Fitting an antibody to an arginine-rich face of DNA polymerase V

How does a binder hold a surface that mixes positive charge, oily side chains and exposed backbone? This site on DNA polymerase V from Enterobacterales offers arginines on its strands and methionines in its loops, and any polar group buried between them needs a partner.

The target: MPRDYEIKGAFLQAISRDGRGRQVVTTGTFQRNLEAVNHIWTLQQCNQWIRREQNMFRELVTDGGENRTYALMNMGYVR

The starting antibody Fv: VH: QVQLQQSRAELARPGASVKMSCKASGYTFAGYEMQWVKQRPGQALEWIGYILPYNDETKNNQKFKDKATLTADKSSSTAYMQLSSLTSDDSAVYYCARSGPGDDYWGQGTTLTVSS VL: DIVLTQSPAILSVTPGDSVSLSCRASQSVGDILHWYQQRSHESPRLLITYASTLQSGIPSRFSGNGSGTDFTLNINSVETEDFGMYFCQQGISDPVTFGGGTKLEIK

Backbone model:
């Protein structure tokens, strides 16, 4: 419960707007926010959490290996 | 090019079940949620839910929990929605859609008529 | 559930008129509000995401504004192809909900 709050908070703080106004998160920003609250995760662990817990975000196509970019689906909501 | 082709119009009696389909092409079917939406004539669109074909994960609007069952067949790139215990309130056009960030793709709709 | 109330229900105009369609949310949706067009016998088409972002391929006569609870879709100089239904949709809260729609019809 308290630890889940910190992890979700780190994700919510990682949400930003791109040039098209979309709600986006990068894995790297989520990871840095987790580090700030003493959760030391790999990018792979961050990606696994996003897919499991924030499945209304769709991974955008990038060249960026494990630092991925996710955007909220139009028929979706932040969980 | 992304295309969603839905099955033919259905005529059903109250109490029956129907299963309609949405065949996808032009993208990696397993990797994107398939949304389902209901529209009765002259009324708002209603979100039914989605399925992610990769792992069959579903999320249903609570309103449709006992009405709609969402499934997918990755080998045929086809999503299905089964509607059970039909009543006249289920008469509507049903759409499948791939909701993107920044874009979307919609099937042409399947009309269901439930009549005695 | 978040209720989206669209007004007016019917808007009768002559081609060339400029119009505004309203969508009001029962609680704040931030800017996570999208607009769709649906012409007669067609599937919905996404016009605007995140209150104000015009989608690729949509004419620049369409625009959107608002945040929180009050949102507006603007159509400058309505064309004959613009007649049909317009819906808003929120993306902040489970379940996803749509407005009841505004019918834009020829006067």
């Amino acid at each position: 419960m308290p630890r889940d709050y910190e992890i979700k908070g780190a994700f919510l703080q990682a949400i930003s707007r791109d040039g098209r106004g979309r709600q986006v998160v990068t894995t790297g920003t989520f990871q840095r926010n987790l580090e700030a609250v003493n959760h030391i995760w790999t990018l792979q662990q961050c990606n696994q959490w996003i897919r499991r817990e924030q499945n209304m975000f769709r991974e955008l196509v990038t060249d960026g290996g494990e630092n991925r970019t996710y955007a909220l689906m139009n028929m979706g909501y932040v969980r | 090019q992304v295309q969603l082709q839905q099955s033919r119009a259905e005529l059903a009696r109250p109490g029956a079940s129907v299963k309609m389909s949405c065949k996808a092409s032009g993208y990696t079917f397993a990797g994107y949620e398939m949304q389902w939406v209901k529209q009765r004539p002259g009324q708002a669109l209603e979100w039914i839910g989605y399925i992610l074909p990769y792992n069959d994960e579903t999320k249903n609007n609570q309103k449709f929990k006992d009405k709609a069952t969402l499934t997918a067949d990755k080998s045929s790139s086809t999503a299905y929605m089964q509607l059970s215990s039909l009543t006249s309130d289920d008469s509507a056009v049903y759409y499948c859609a791939r909701s993107g960030p920044g874009d979307d793709y919609w099937g042409q709709g399947t009309t269901l008529t439930v009549s005695s | 559930d978040i209720v989206l109330t669209q007004s007016p229900a019917i808007l009768s105009v002559t081609p060339g008129d400029s119009v505004s369609l309203s969508c009001r949310a029962s609680q704040s949706v931030g800017d996570i509000l999208h607009w769709y067009q649906q012409r007669s016998h067609e599937s919905p088409r996404l016009l605007i995401t995140y209150a104000s972002t015009l989608q690729s391929g949509i004419p620049s006569r369409f625009s959107g504004n608002g945040s929180g609870t009050d949102f507006t879709l603007n159509i400058n100089s309505v064309e004959t192809e613009d007649f049909g239904m317009y819906f808003c949709q929120q993306g902040i809260s489970d379940p996803v909900t749509f407005g009841g729609g505004t019918k834009l019809e020829i006067k």

Numbering runs sequentially along each chain. All structures and binding effects here come from calculation rather than experiment.

1. What does light p.Thr53Pro do? The threonine only grazes target Arg20 and Gly21. Predicted binding is essentially unchanged. Proline rests against Arg20, apparently adding little, and the starting design stays.

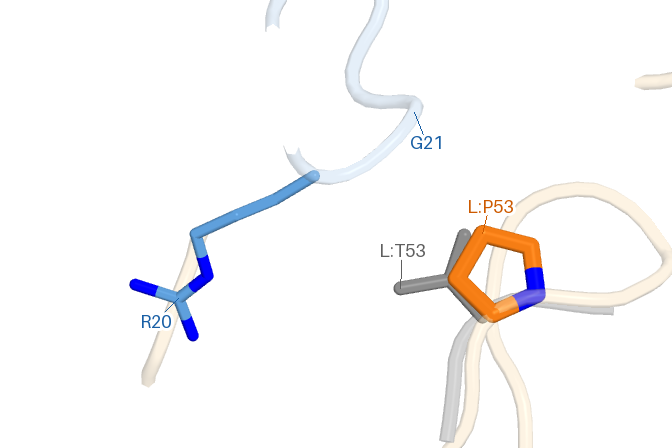
Light p.Thr53Pro near target Arg20 and Gly21, with the old side chain gray, the new one orange and target residues blue. In every panel, a dashed line is a polar contact in that particular model; the text follows the consensus of the predictions, so the two can differ.

2. How do heavy p.Tyr50His and light p.Gly91Leu fare together? The tyrosine lies against target Met56, and the glycine skims Leu72 and Gly76 through Val78. The mutant scores far below the start and has no reliable pose. Histidine may cover the methionine poorly, or leucine may crowd the target loop.

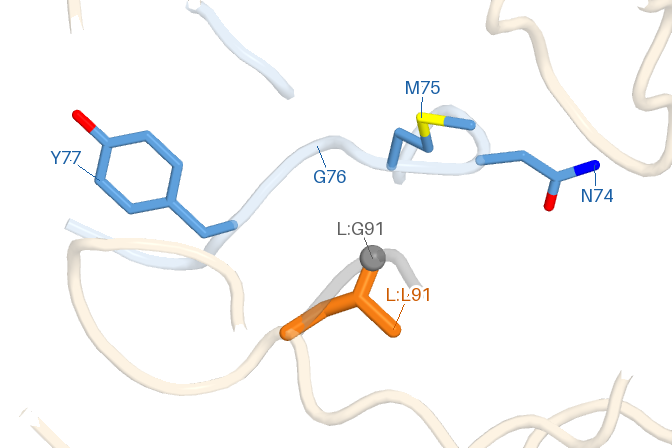
Light p.Gly91Leu beside target Asn74, Met75, Gly76 and Tyr77.

3. What about light p.His34Tyr alone? The histidine contacts target Asn74 and hydrogen bonds to its backbone. The substitution is predicted to weaken binding greatly. No convincing complex emerges, plausibly because the longer tyrosine cannot make that bond in the same space.

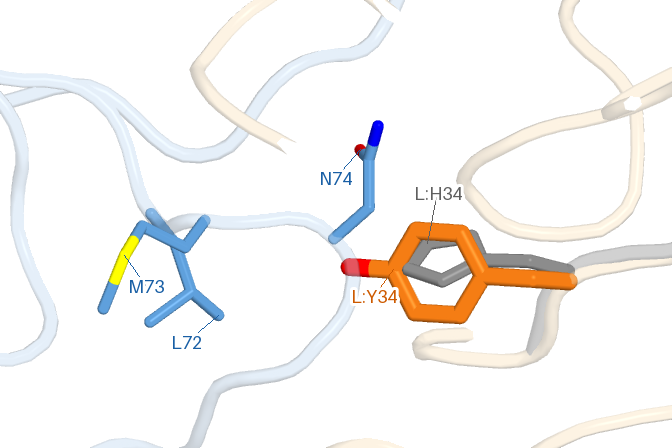
Light p.His34Tyr overlaid on the earlier pose, with target Leu72, Met73 and Asn74.

4. What follows from heavy p.Gly102Leu with light p.Ser93Arg? The glycine brushes target Arg22 and Asn74, the serine Tyr77. This mutant is expected to be a weaker binder. Its pose is uncertain, but losing glycine could strain CDR-H3, and arginine adds charge near an already positive surface.

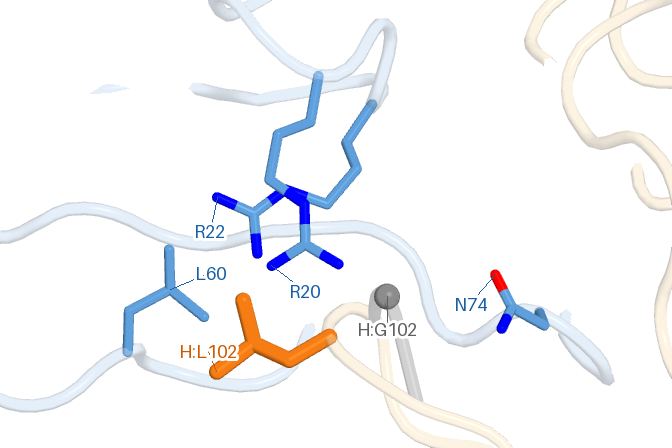
Heavy p.Gly102Leu among target Arg20, Arg22, Leu60 and Asn74.

5. How does the site take heavy p.Glu57Lys and light p.Tyr50Lys? The glutamate hydrogen bonds to target Asn55, while the tyrosine covers Gly21 through Gln23 and bonds to the Leu72 backbone. The calculation strongly disfavors the pair. Without a dependable pose, lost hydrogen bonds and repulsion from the target's arginines are both possible causes.

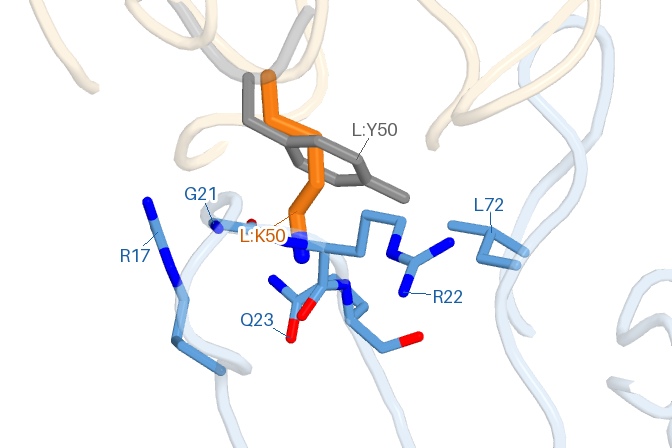
Light p.Tyr50Lys overlaid on the earlier pose, with target Arg17, Gly21, Arg22, Gln23 and Leu72.

6. What happens with heavy p.Tyr50Arg and heavy p.Gly102Ala? These replace the ring against target Met56 and the glycine near Arg22 and Asn74. The modelled interaction gets much weaker, with no settled pose. Both positions have now featured in two losing pairs, hinting that the ring or the glycine matters.

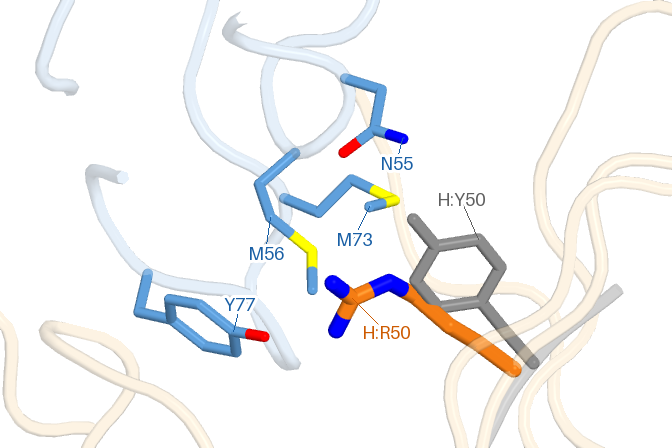
Heavy p.Tyr50Arg overlaid on the earlier pose, with target Asn55, Met56, Met73 and Tyr77.

7. What does heavy p.Tyr32Glu change? This CDR-H1 tyrosine leans on target Arg58. The substitution is predicted to strengthen binding, making this the best design so far. Glutamate keeps the contact and adds a salt bridge, the likely source of the gain. Nearby, heavy Ser99 gains a backbone hydrogen bond to Arg58, and heavy Asp104 bonds to target Asn74 as two other bonds to it lapse.

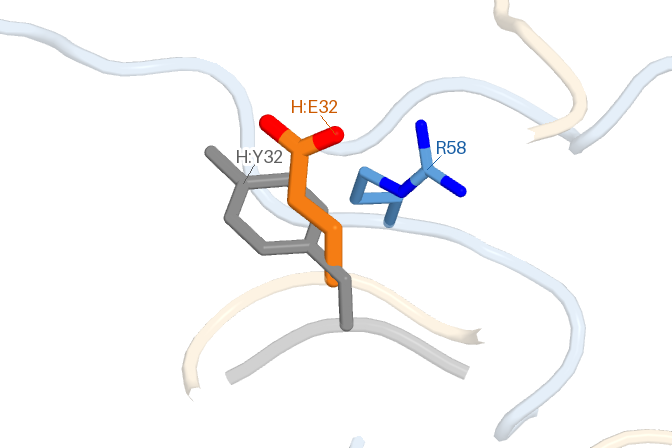
Heavy p.Tyr32Glu beside target Arg58.

8. Next, what of heavy p.Ser99Thr with light p.Ile92Tyr? Besides its Arg58 bond, the serine touches target Met75 and hydrogen bonds to the backbone of Asn74 and Met75. The isoleucine grazes Gly76 through Val78. The mutant scores far below the best design so far. No trustworthy pose results; threonine's branch or tyrosine's bulk may crowd this loop.

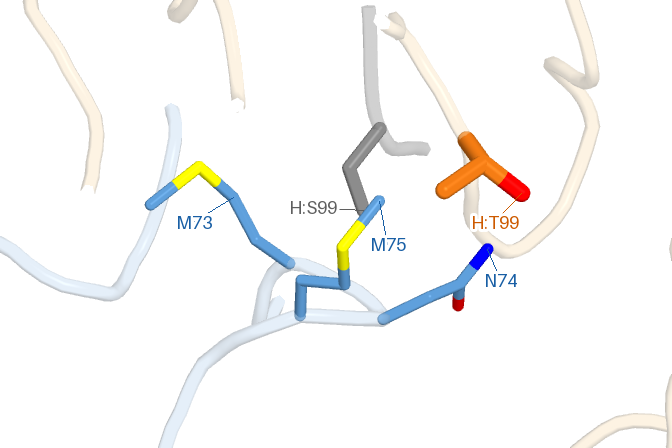
Heavy p.Ser99Thr overlaid on the earlier pose, with target Met73, Asn74 and Met75.

9. And heavy p.Ser99Arg with heavy p.Asp104Leu? Both original residues hydrogen bond to target Asn74. A much weaker binder is expected, and its placement is unresolved. Arginine would bring like charge toward target Arg58, while leucine cannot replace aspartate's side-chain bond.

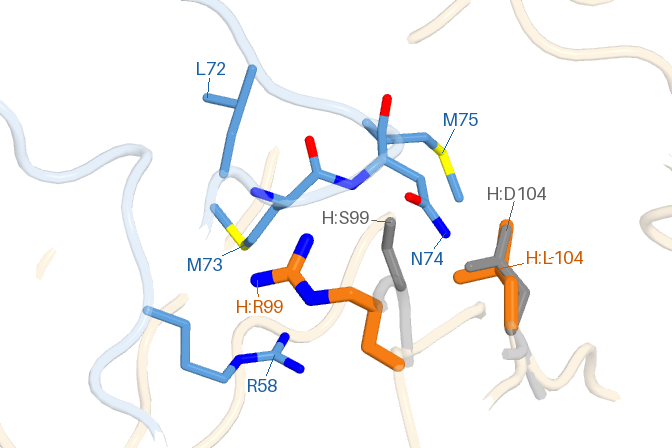
Heavy p.Ser99Arg and p.Asp104Leu overlaid on the earlier pose, with target Arg58 and Leu72 through Met75.

10. How do heavy p.Ser99Asp and light p.Gly91Ala compare? The serine links target Arg58, Asn74 and Met75, and the glycine skims Leu72, Gly76 and Tyr77. The calculation favors this mutant, which becomes the best design so far. Aspartate keeps serine's hydrogen bonds and adds a salt bridge to Arg58, although heavy Glu32 loses its own and heavy Asp104 releases Asn74. Alanine makes only glancing contact. A short acid seems well suited here, but the credit belongs to the pair.

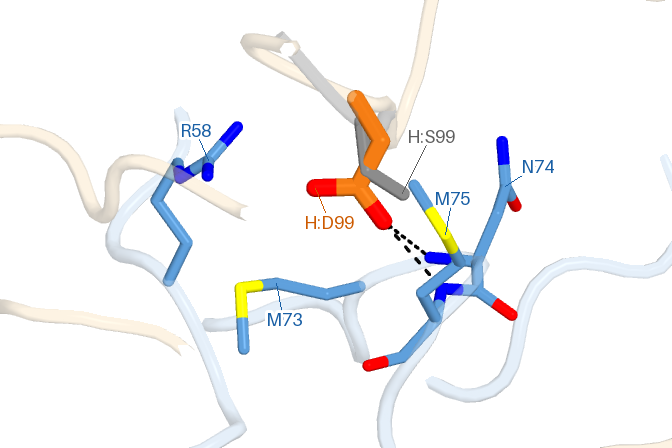
Heavy p.Ser99Asp with target Arg58, Met73, Asn74 and Met75.

11. What comes of heavy p.Asp56Ser and light p.Tyr50Leu? The aspartate has no lasting target contact, and the tyrosine now covers target Arg17 and Gly21 through Gln23. The modelled interaction gets stronger, and both substitutions join the best design so far. Serine also stays clear of the target, while leucine covers the same patch. Light Thr49 now bonds to the Gly21 backbone, heavy Pro101 meets Arg22 and heavy Asp104 regains Asn74, though some bonds to Arg20 disappear. The smaller leucine may let its neighbors settle closer, but neither change is tested alone.

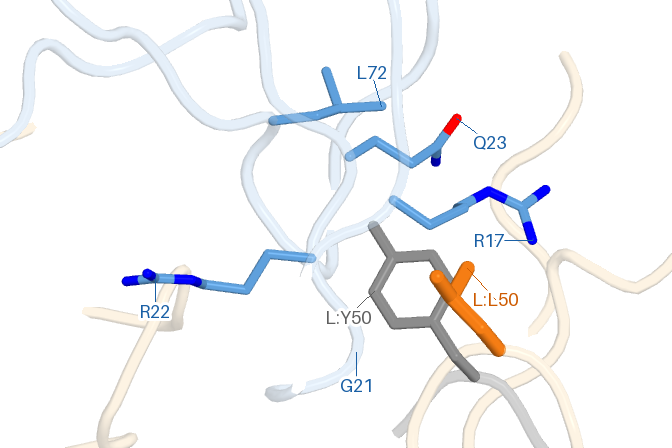
Light p.Tyr50Leu against target Arg17, Gly21, Arg22, Gln23 and Leu72.

12. Where do light p.Leu50Lys and light p.Asp94His lead? The leucine sits on that patch, and the aspartate touches and hydrogen bonds to target Tyr77. Together they are predicted to weaken binding sharply, leaving no credible pose. Lysine may again be repelled by Arg17 and Arg22, or histidine may lose the hold on Tyr77.

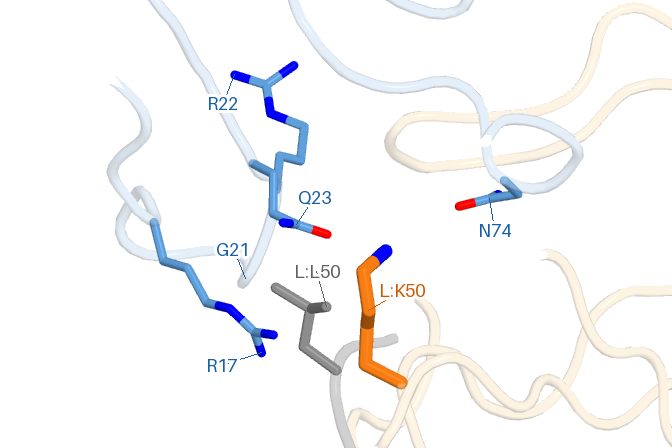
Light p.Leu50Lys near target Arg17, Gly21, Arg22, Gln23 and Asn74.

13. What is the effect of light p.Asp31Trp with light p.Ala91Asn? The aspartate forms a salt bridge with target Arg17, and the alanine brushes Asn74, Gly76 and Tyr77. The mutant scores far lower. The antibody shifts, with tryptophan meeting target Lys8 and Leu12 and asparagine bonding to the Met73 and Asn74 backbone. Heavy Asp103 picks up Arg17, but heavy-chain packing on Arg58, Met73 and Met75 is partly lost, which probably outweighs the gains.

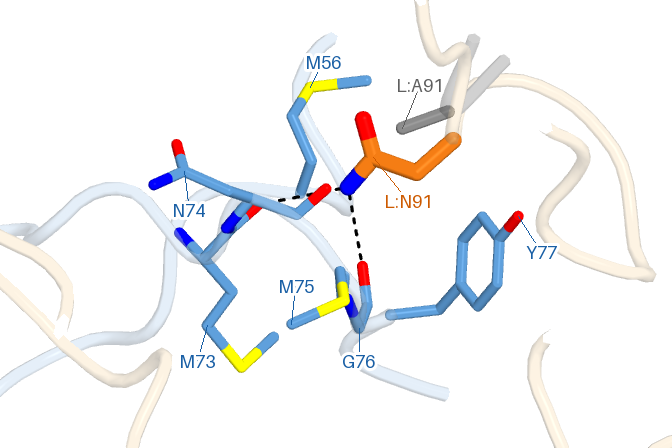
Light p.Ala91Asn near target Met56 and Met73 through Tyr77, with the old binder overlaid on the new pose.

14. How about heavy p.Arg98Glu with light p.Ser93Thr? The arginine sits near the like-charged target Arg58, and the serine grazes Tyr77. The pair is heavily disfavored by the calculation. Glutamate makes no steady target contact, and threonine remains peripheral. Heavy Glu32 recovers its salt bridge, but heavy Pro101, heavy Asp104 and light Thr49 each lose a contact. Perhaps Arg98 supports the shape of CDR-H3.

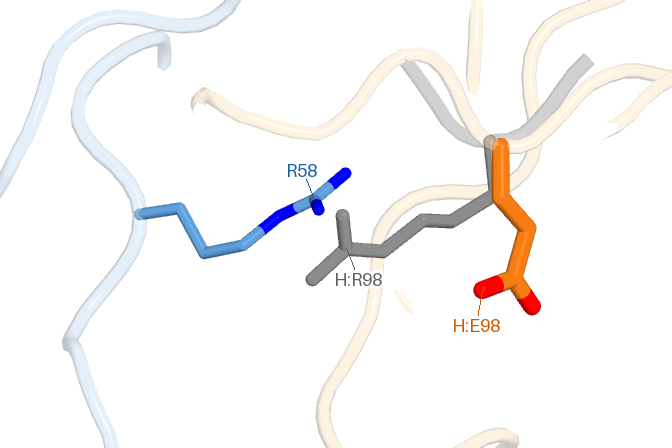
Heavy p.Arg98Glu near target Arg58.

15. What do heavy p.Gly100Tyr and light p.Leu50Pro bring? The glycine pairs backbone to backbone with target Asn74, and the leucine covers Arg17 and Gly21 through Gln23. The modelled interaction gets far weaker. Tyrosine reaches target Leu60 and still bonds to Asn74, but heavy Asp99 loses its grip on Arg58, and proline misses Arg22 and Gln23. Either substitution may distort its loop.

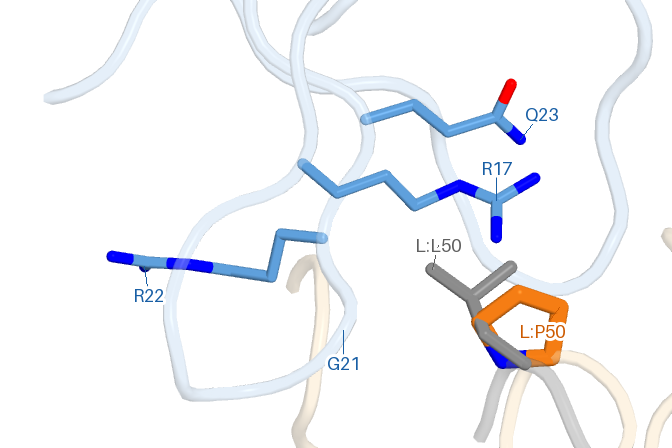
Light p.Leu50Pro with target Arg17, Gly21, Arg22 and Gln23.

16. What does heavy p.Arg98Tyr do by itself? It removes the positive charge next to target Arg58. The mutant is expected to be a much weaker binder, and it has no well-defined pose. Contacts alone do not explain this, though a structural role for Arg98 fits both replacements tried.

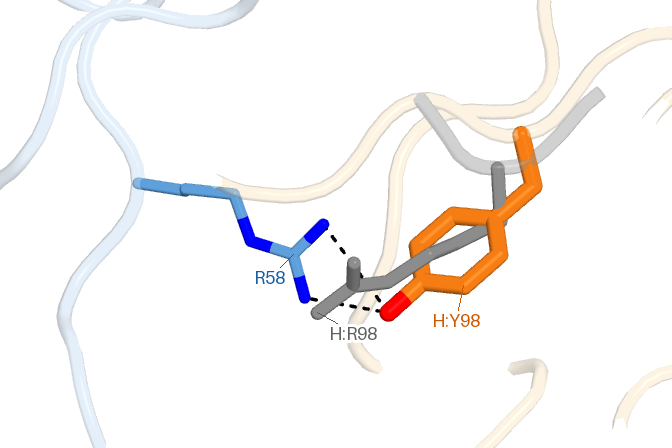
Heavy p.Arg98Tyr near target Arg58.

The best design overall is mutant 11, carrying heavy p.Tyr32Glu, p.Asp56Ser and p.Ser99Asp with light p.Tyr50Leu and p.Gly91Ala. It scores far above the start, with a confidently modelled interface.

Its sequence: VH: QVQLQQSRAELARPGASVKMSCKASGYTFAGEEMQWVKQRPGQALEWIGYILPYNSETKNNQKFKDKATLTADKSSSTAYMQLSSLTSDDSAVYYCARDGPGDDYWGQGTTLTVSS VL: DIVLTQSPAILSVTPGDSVSLSCRASQSVGDILHWYQQRSHESPRLLITLASTLQSGIPSRFSGNGSGTDFTLNINSVETEDFGMYFCQQAISDPVTFGGGTKLEIK

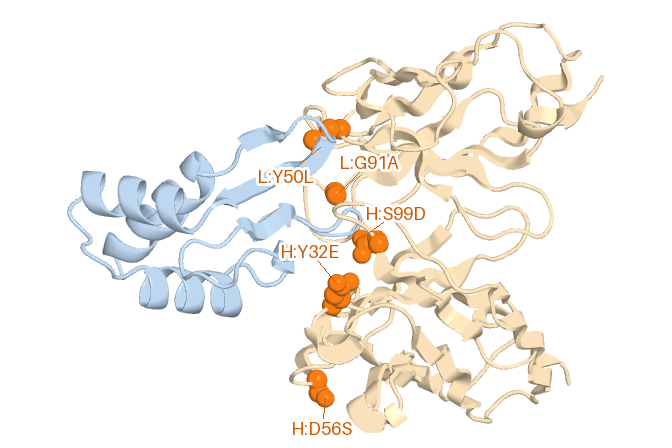
The final complex, with the target pale blue, the binder pale orange and changed side chains as orange spheres.

What does this target want? The predictions favor acids around its Arg58, where heavy Glu33 and Asp99 form salt bridges and Glu32 packs alongside. Light Asp31 similarly pairs with target Arg17. Target Met75 sits among heavy Val37, Trp47 and Trp106 and light Val96 and Phe98, while heavy Gln35, Asp99 and Gly100 and light Gln89 hydrogen bond to the Asn74–Met75 backbone. The best model also has a small residue at light 91, leucine at light 50 over the Gly21 turn, and tyrosine at heavy 50 against Met56.

The calculations argue against adding positive charge or bulk beside the Asn74 loop, and against replacing the CDR-H3 glycines, though most of that evidence comes from paired substitutions. Single substitutions make the clearest case for keeping light His34 and heavy Arg98, even with the latter's like charge close to target Arg58.